A nanobody against a Bacteroidota plasmid stabilization protein

The surface that the nanobody covered on this plasmid stabilization protein from Bacteroidota comprised one face of a helix, together with nearby loop and strand residues. It mixed charged, polar and hydrophobic side chains. All structures here were modeled, and every effect on binding was a prediction rather than a measurement.

The target sequence was: MAQNTIIWTQTASKQLREVLSFWNKRTHSNRFSNKLLDKIDQRLTLVASFPLEHPQTSLPEVRVAAMNHYSLFYKVKEGRIIIIAFWDNRQDPKKLLDILK

The starting nanobody was: QVQLQESGGGLVEAGGSLRLSCLGSGLVSLIKLYGWFRQAPGKEREFVASIFTANDNTNYADSVKGRFTISRDNAKNTVYLQMSSLKPEDTAVYYCAGALYGGGKVWGQGTQVTVSS

Backbone model:
């Protein structure tokens, strides 16, 4: 009751799996991807506890929590935090607009 | 019960430095994450920096990366925000907050930081 529930869209979940798979293959190890997951869990704890204290984007109801090379894009709805994108900040921002719609 | 109290705010010239402190009291072991947040007049309160108590991992807002450092002295139950290269847009009331194991959050009363040009 005091903390918002985190929900991942199919799109955001796929993006996360692709990033983790990429690093596992490139590094021949799961150490980097495990550290990335730990950082994501930490940022999600922050978002779940303080959902309205991250920047709004130009898209309605969409906020962003940046974490170095990646960003979590989310909406807040009725005690739920919906992760709509997990994004590599070095990618073409035009592709991001298609996902956030 | 957990309480947080900020100190260290004040008036500083642009380009200057300031260190904020957040003293925790009570059952501070319940705090899984400390955060610094700020609110400028007419704006939403925004995340500045955070530190996890289990491993001291940190997170920063893009607007402060490279200029602000969050740190913790566990023996003193104190969290710091070292601010450097301060800009007029950093002017705000700065709040310390904690996210608790089991849910819930606690806020300090805030400390004013004013950066003159």
């Amino acid at each position: 009751m005091a903390q918002n529930t985190i929900i991942w869209t199919q799109t955001a979940s796929k993006q996360l799996r692709e990033v983790l798979s990429f690093w596992n293959k490139r590094t021949h190890s799961n150490r980097f991807s495990n550290k990335l997951l730990d950082k994501i869990d930490q940022r999600l704890t922050l978002v779940a506890s303080f959902p309205l204290e991250h920047p709004q984007t130009s898209l309605p109801e969409v906020r962003v929590a940046a974490m170095n090379h990646y960003s979590l894009f989310y909406k807040v709805k009725e005690g739920r935090i919906i992760i709509i994108a997990f994004w590599d900040n070095r990618q073409d921002p035009k592709k991001l607009l298609d996902i956030l719609k | 019960q957990v309480q947080l109290q900020e100190s260290g705010g004040g008036l500083v010239e642009a380009g200057g430095s300031l260190r904020l402190s957040c003293l925790g009291s009570g059952l501070v072991s319940l705090i899984k994450l400390y955060g610094w947040f700020r609110q400028a007049p007419g704006k939403e309160r925004e995340f500045v920096a955070s530190i996890f108590t289990a491993n001291d991992n940190t997170n920063y807002a893009d607007s402060v990366k490279g200029r602000f450092t969050i740190s913790r002295d566990n023996a003193k139950n104190t969290v710091y925000l070292q601010m450097s290269s301060l800009k007029p847009e950093d002017t705000a009331v700065y709040y310390c907050a904690g996210a608790l194991y089991g849910g819930g959050k606690v806020w300090g009363q805030g400390t004013q930081v004013t950066v003159s040009s």

Residues were numbered sequentially along each chain, without an antibody numbering scheme. Each design was made from the running best, initially the starting nanobody, which had no reliable placement on the target.

In the first design, the p.Ala99Leu replacement in CDR3 was predicted to be neutral for binding. Leucine offered more hydrophobic surface, but the binder remained unplaced, and the starting sequence was kept.

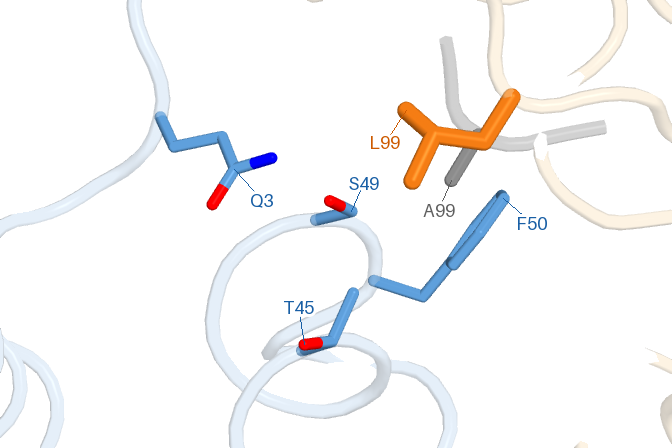
The p.Ala99Leu replacement, with the old side chain gray, the new one orange, and target Gln3, Thr45, Ser49 and Phe50 blue. Dashes in these pictures mark polar contacts in a single prediction; the text follows the consensus of the predictions, so the two can differ.

Set against the running best, the p.Leu33Tyr/p.Ala99Ile/p.Lys105Val variant was predicted to bind more weakly. It put an aromatic ring in CDR1 and two branched hydrophobic residues in CDR3. Neither molecule docked reliably, so contacts could not explain the decline.

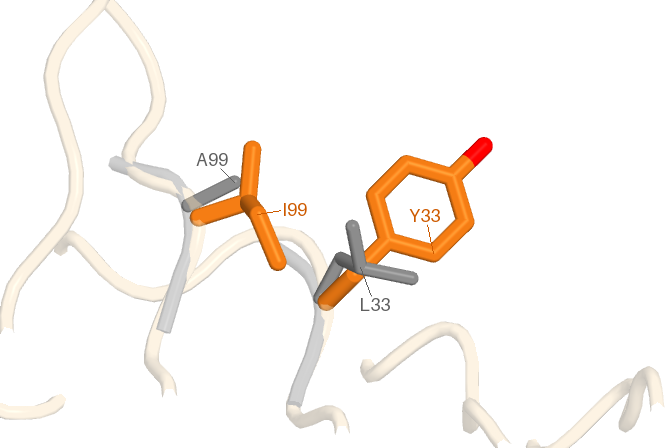
The p.Leu33Tyr/p.Ala99Ile replacements, with the old binder laid onto the new pose.

With p.Asn59Phe/p.Lys105Gln included, the binder was expected to outbind the running best. A defined complex now appeared. Phe59 in CDR2 lay against target Lys39, Gln42 and Arg43, whose side chains offered methylene groups on which a ring could rest. Gln105 in CDR3 hydrogen-bonded to the backbone of target Ser49 and leaned on target Phe50. Neither replacement could be credited alone, and both were carried forward.

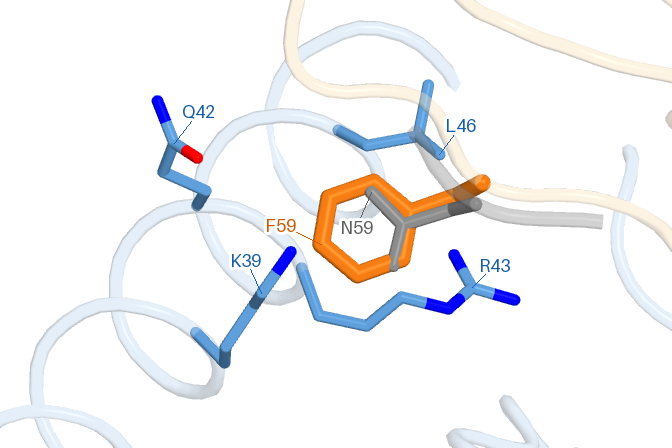
The p.Asn59Phe replacement beside target Lys39, Gln42, Arg43 and Leu46.

The p.Phe59Leu change made little difference to predicted binding. Leucine still met target Gln42 and Arg43 and reached Leu46 in place of Lys39, suggesting that a ring was not essential. Elsewhere, binder Lys32 and Ser50 lost contact with target Thr45 and Leu46, respectively, and binder Asn57 lost its hydrogen bond to target Gln42. Phe59 was retained.

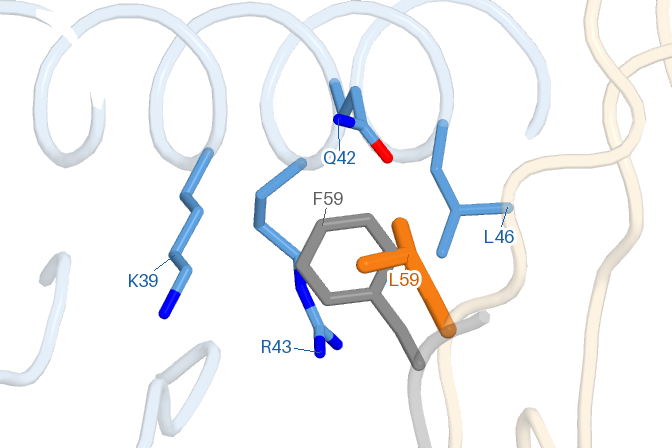
The p.Phe59Leu replacement beside target Lys39, Gln42, Arg43 and Leu46.

Compared with the running best, the p.Gln105Tyr variant bound far more weakly in the model. Glutamine had engaged the target's Ser49 backbone and Phe50, whereas the tyrosine design had no dependable placement. The bulky, rigid ring probably could not reproduce the amide's hydrogen bond.

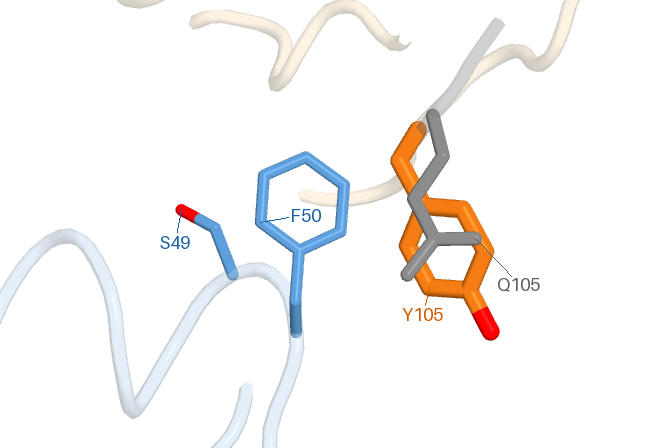
The p.Gln105Tyr replacement beside target Ser49 and Phe50.

With p.Asn55Gly/p.Phe59Tyr in CDR2, the binder was expected to underperform the running best. Asn55 had only grazed target Gln42, and glycine made no lasting contact. Tyr59 hydrogen-bonded to that glutamine and still lay against it and target Arg43, but no longer met Lys39. The cost might have come from the added hydroxyl, a more flexible loop, or both.

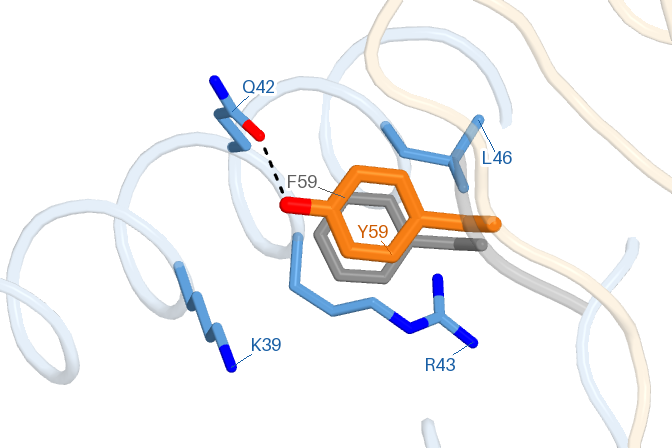
The p.Phe59Tyr replacement beside target Lys39, Gln42, Arg43 and Leu46.

The p.Leu33Phe/p.Asn55Ile/p.Phe59Tyr change hurt predicted binding severely, and the complex became uncertain. Leu33 in CDR1 had nestled against target Thr45, Leu46 and Phe50, where a ring may have been too large. However, this design also shared Tyr59 with the preceding one and altered position 55, so no single cause was isolated.

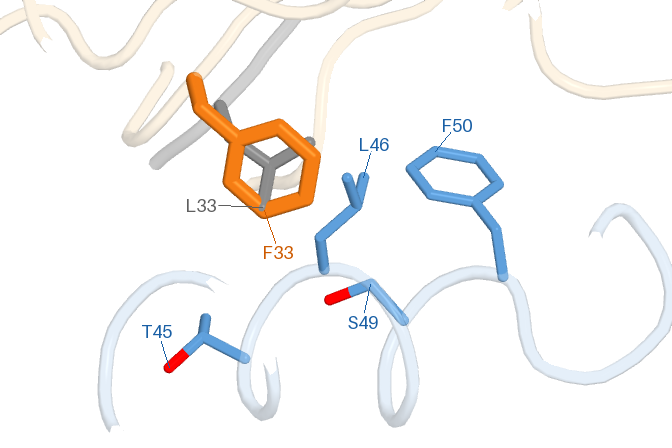
The p.Leu33Phe replacement beside target Thr45, Leu46, Ser49 and Phe50.

Relative to the running best, the p.Leu33Glu/p.Phe59Met/p.Ala97Val variant had far weaker computed binding and could not be placed reliably. Glutamate would have brought a charge against target Leu46 and Phe50, a plausible penalty. Methionine also removed the ring at binder position 59, and valine added bulk where Ala97 in CDR3 had met target Phe50.

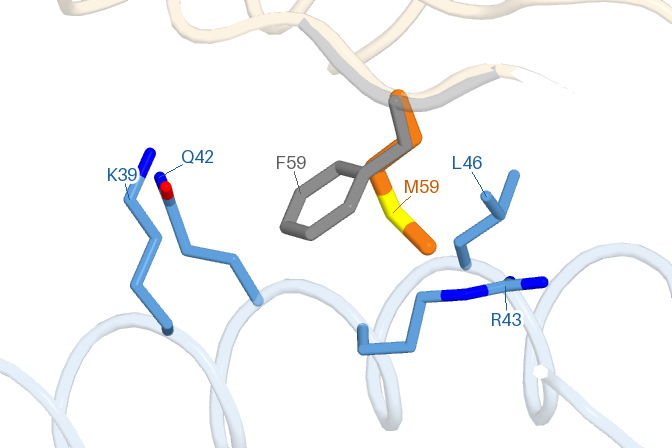
The p.Phe59Met replacement, laid onto the earlier pose, beside target Lys39, Gln42, Arg43 and Leu46.

Carrying p.Ser50Lys, the binder was expected to fall far short of the running best. The small Ser50 in CDR2 had sat against target Leu46. A long, charged lysine probably fitted neither the space nor its hydrophobic neighbor, and no trustworthy complex emerged.

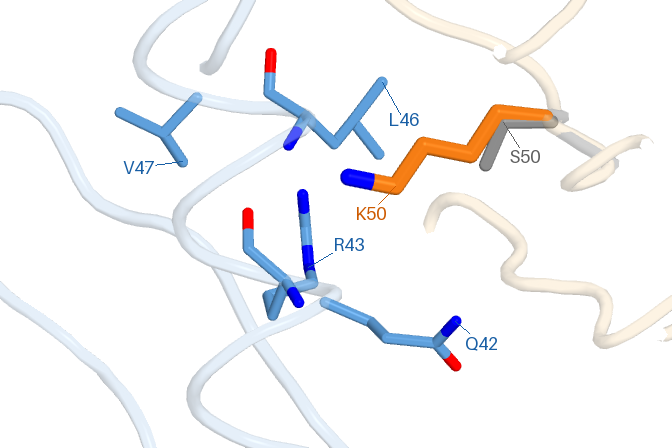
The p.Ser50Lys replacement, laid onto the earlier pose, beside target Gln42, Arg43, Leu46 and Val47.

The p.Phe52Leu change in CDR2 hurt modeled binding. Phe52 had covered target Gln42 and Thr45, and with leucine the docking became uncertain. Hydrophobic character alone seemed insufficient, perhaps because the flat ring covered the helix better.

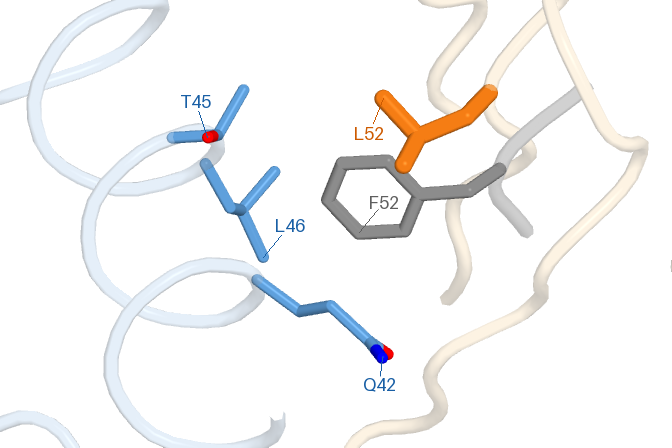
The p.Phe52Leu replacement beside target Gln42, Thr45 and Leu46.

Against the running best, the p.Phe52Tyr/p.Asn57His variant was predicted to bind far more weakly. Both original CDR2 residues had contacted target Gln42, with Asn57 supplying a hydrogen bond. Enlarging the two together may have crowded that glutamine, although the variant gave no reliable structure in which to check this.

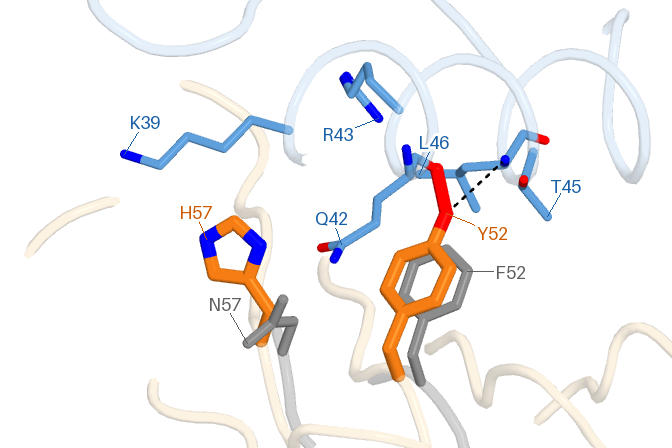
The p.Phe52Tyr/p.Asn57His replacements beside target Lys39, Gln42, Arg43, Thr45 and Leu46.

With p.Asn57Ile included, the binder was expected to track the running best closely. Isoleucine gave up the hydrogen bond to target Gln42 but stayed in contact with it, while binder Phe59 gained target Leu46. The added packing may have offset the lost bond. The replacement was not kept.

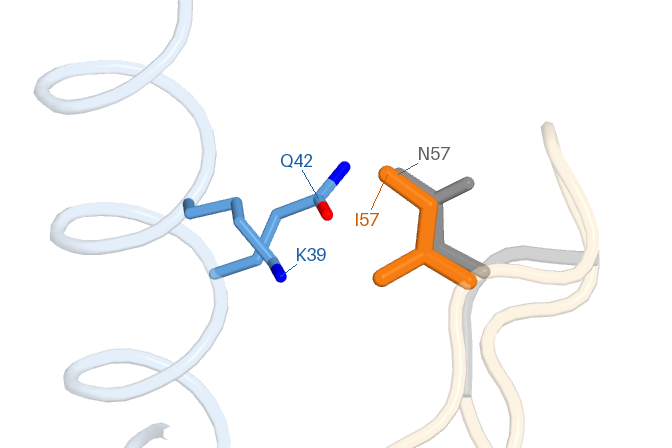
The p.Asn57Ile replacement beside target Lys39 and Gln42.

The p.Phe52Tyr/p.Asn55Asp/p.Asn57Ser change lowered predicted affinity. All three new residues merely brushed target Gln42, without the earlier ring packing or hydrogen bond. Binder Leu33 lost target Thr45 and Phe50, and binder Phe59 lost target Lys39. New contacts from binder Arg45 to target Glu53 and from Phe59 to target Ala66 apparently did not make up for the looser hold on the helix.

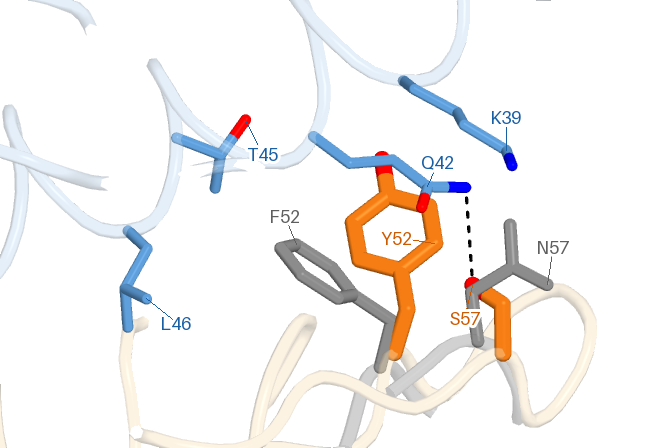
The p.Phe52Tyr/p.Asn57Ser replacements beside target Lys39, Gln42, Thr45 and Leu46.

Set against the running best, the p.Leu30Gly variant was predicted to bind far more tightly. Contacts did not explain this: neither residue at this CDR1 position touched the target consistently, and binder Phe59 even lost target Lys39. Glycine may have allowed the loop a more favorable backbone conformation. This design became the running best.

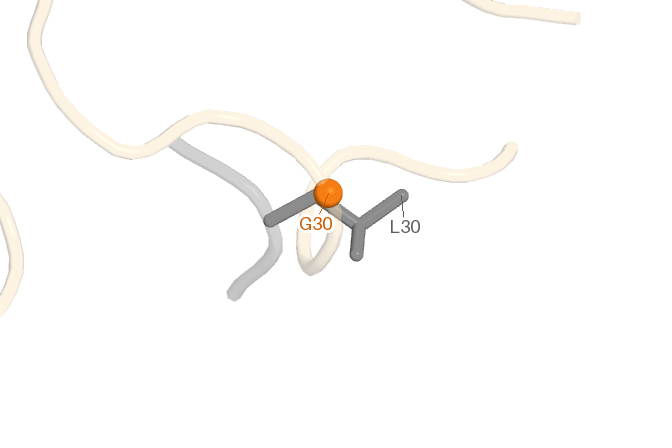
The p.Leu30Gly replacement, with no target residue near enough to be drawn.

With p.Ala54Ser/p.Asn57Arg/p.Ala99Leu added, the binder was expected to outbind the running best. In CDR2, Ser54 hydrogen-bonded to target Gln42, where alanine had made no stable contact. Arg57 preserved its position's bond to that glutamine and stretched along target Lys39. Binder Asn55 now bonded to Gln42 as well, surrounding an amide able both to donate and to accept hydrogen bonds.

In the same design, Leu99 rested on target Ser49, whereas alanine had met target Phe50, which also lost contact with binder Leu33 and Ala97. Binder Phe59 regained target Lys39, and binder Arg45 reached target Glu53. The richer hydrogen bonding was a plausible source of the gain, but no replacement was tested alone in this background. All three were carried forward.

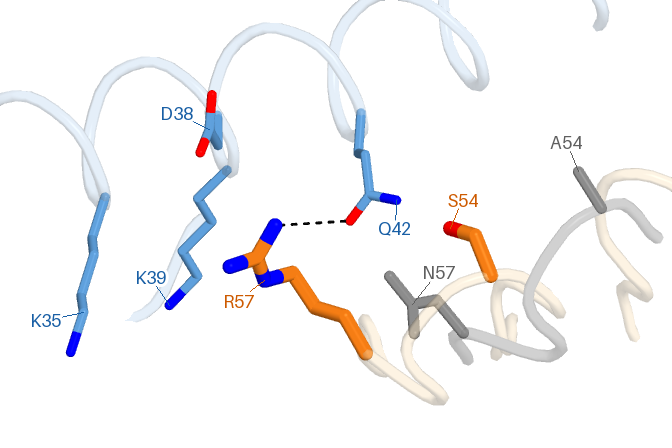
The p.Ala54Ser/p.Asn57Arg replacements beside target Lys35, Asp38, Lys39 and Gln42.

The p.Arg57Leu/p.Gly103Ser change greatly hurt predicted binding. Leu57 lay against target Lys39 and Gln42 but could not supply arginine's hydrogen bond. In CDR3, Ser103 touched and hydrogen-bonded to target Gln3, where glycine had lacked a steady partner. Since isoleucine had earlier been tolerated at binder position 57, the lost bond was an uncertain explanation, and the loss of glycine's flexibility may also have mattered.

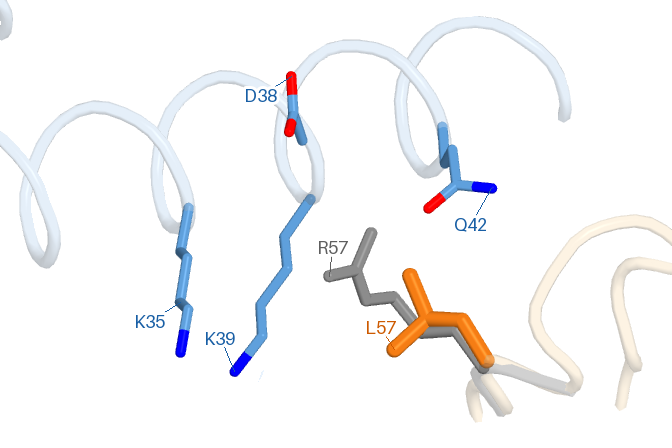
The p.Arg57Leu replacement beside target Lys35, Asp38, Lys39 and Gln42.

Compared with the running best, the p.Arg57Trp/p.Gly103Ser variant bound more weakly in the model. Trp57 spread across target Lys35, Asp38, Lys39 and Gln42 without the hydrogen bond, and Ser103 only skimmed target Met1 and Gln3. With Ser103 common to both designs, tryptophan cost less than leucine had, perhaps through its broader contact.

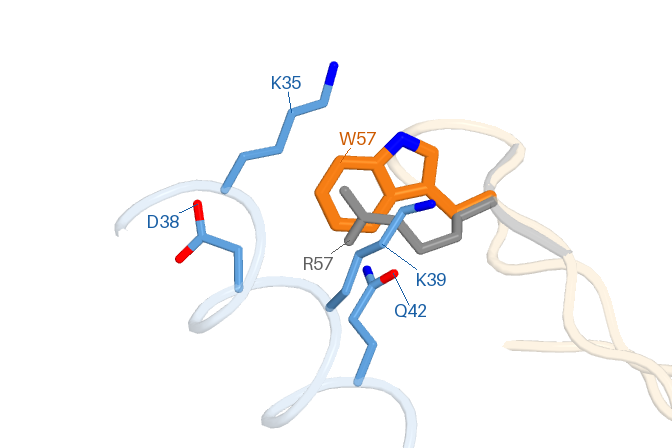
The p.Arg57Trp replacement beside target Lys35, Asp38, Lys39 and Gln42.

The best design overall was therefore p.Leu30Gly/p.Ala54Ser/p.Asn57Arg/p.Asn59Phe/p.Ala99Leu/p.Lys105Gln. Its interface was modeled with confidence, and its predicted binding far exceeded that of the start.

Its sequence was: QVQLQESGGGLVEAGGSLRLSCLGSGLVSGIKLYGWFRQAPGKEREFVASIFTSNDRTFYADSVKGRFTISRDNAKNTVYLQMSSLKPEDTAVYYCAGLLYGGGQVWGQGTQVTVSS

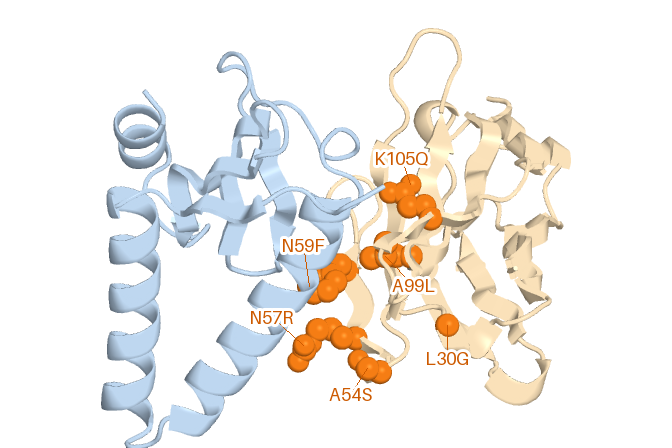
The whole final complex, with the target pale blue, the binder pale orange, and side chains that differ from the start as orange spheres.

Taken together, the predictions favored a binder that surrounded target Gln42 with hydrogen-bonding side chains, here Ser54, Asn55 and Arg57, and covered the neighboring helix with hydrophobic ones. They preferred phenylalanine at binder position 52, accepted phenylalanine or leucine at 59, and kept Leu33 and the small Ser50 against target Leu46. At target Ser49 and Phe50, the favored design used Gln105 to bond to the backbone, alongside Leu99 and Trp107. Outside the contacts, glycine was strongly preferred to leucine at binder position 30.

The binder's framework completed the modeled interface, although it was never varied. Phe37 met target Phe50 and Glu53, while Phe47 lay against target Leu46, Glu53 and His54 and shared a backbone hydrogen bond with Glu53. Binder Glu44 and Arg45 formed salt bridges with target Arg63 and Glu53, respectively.

The predictions disfavored lysine at binder position 50, leucine at 52 and tyrosine at 105, each tested alone. Less certainly, because they appeared only in combinations, the choices to avoid included aromatic or acidic residues at 33, tyrosine at 52 or 59, and a hydrophobic replacement for Arg57 paired with serine at 103.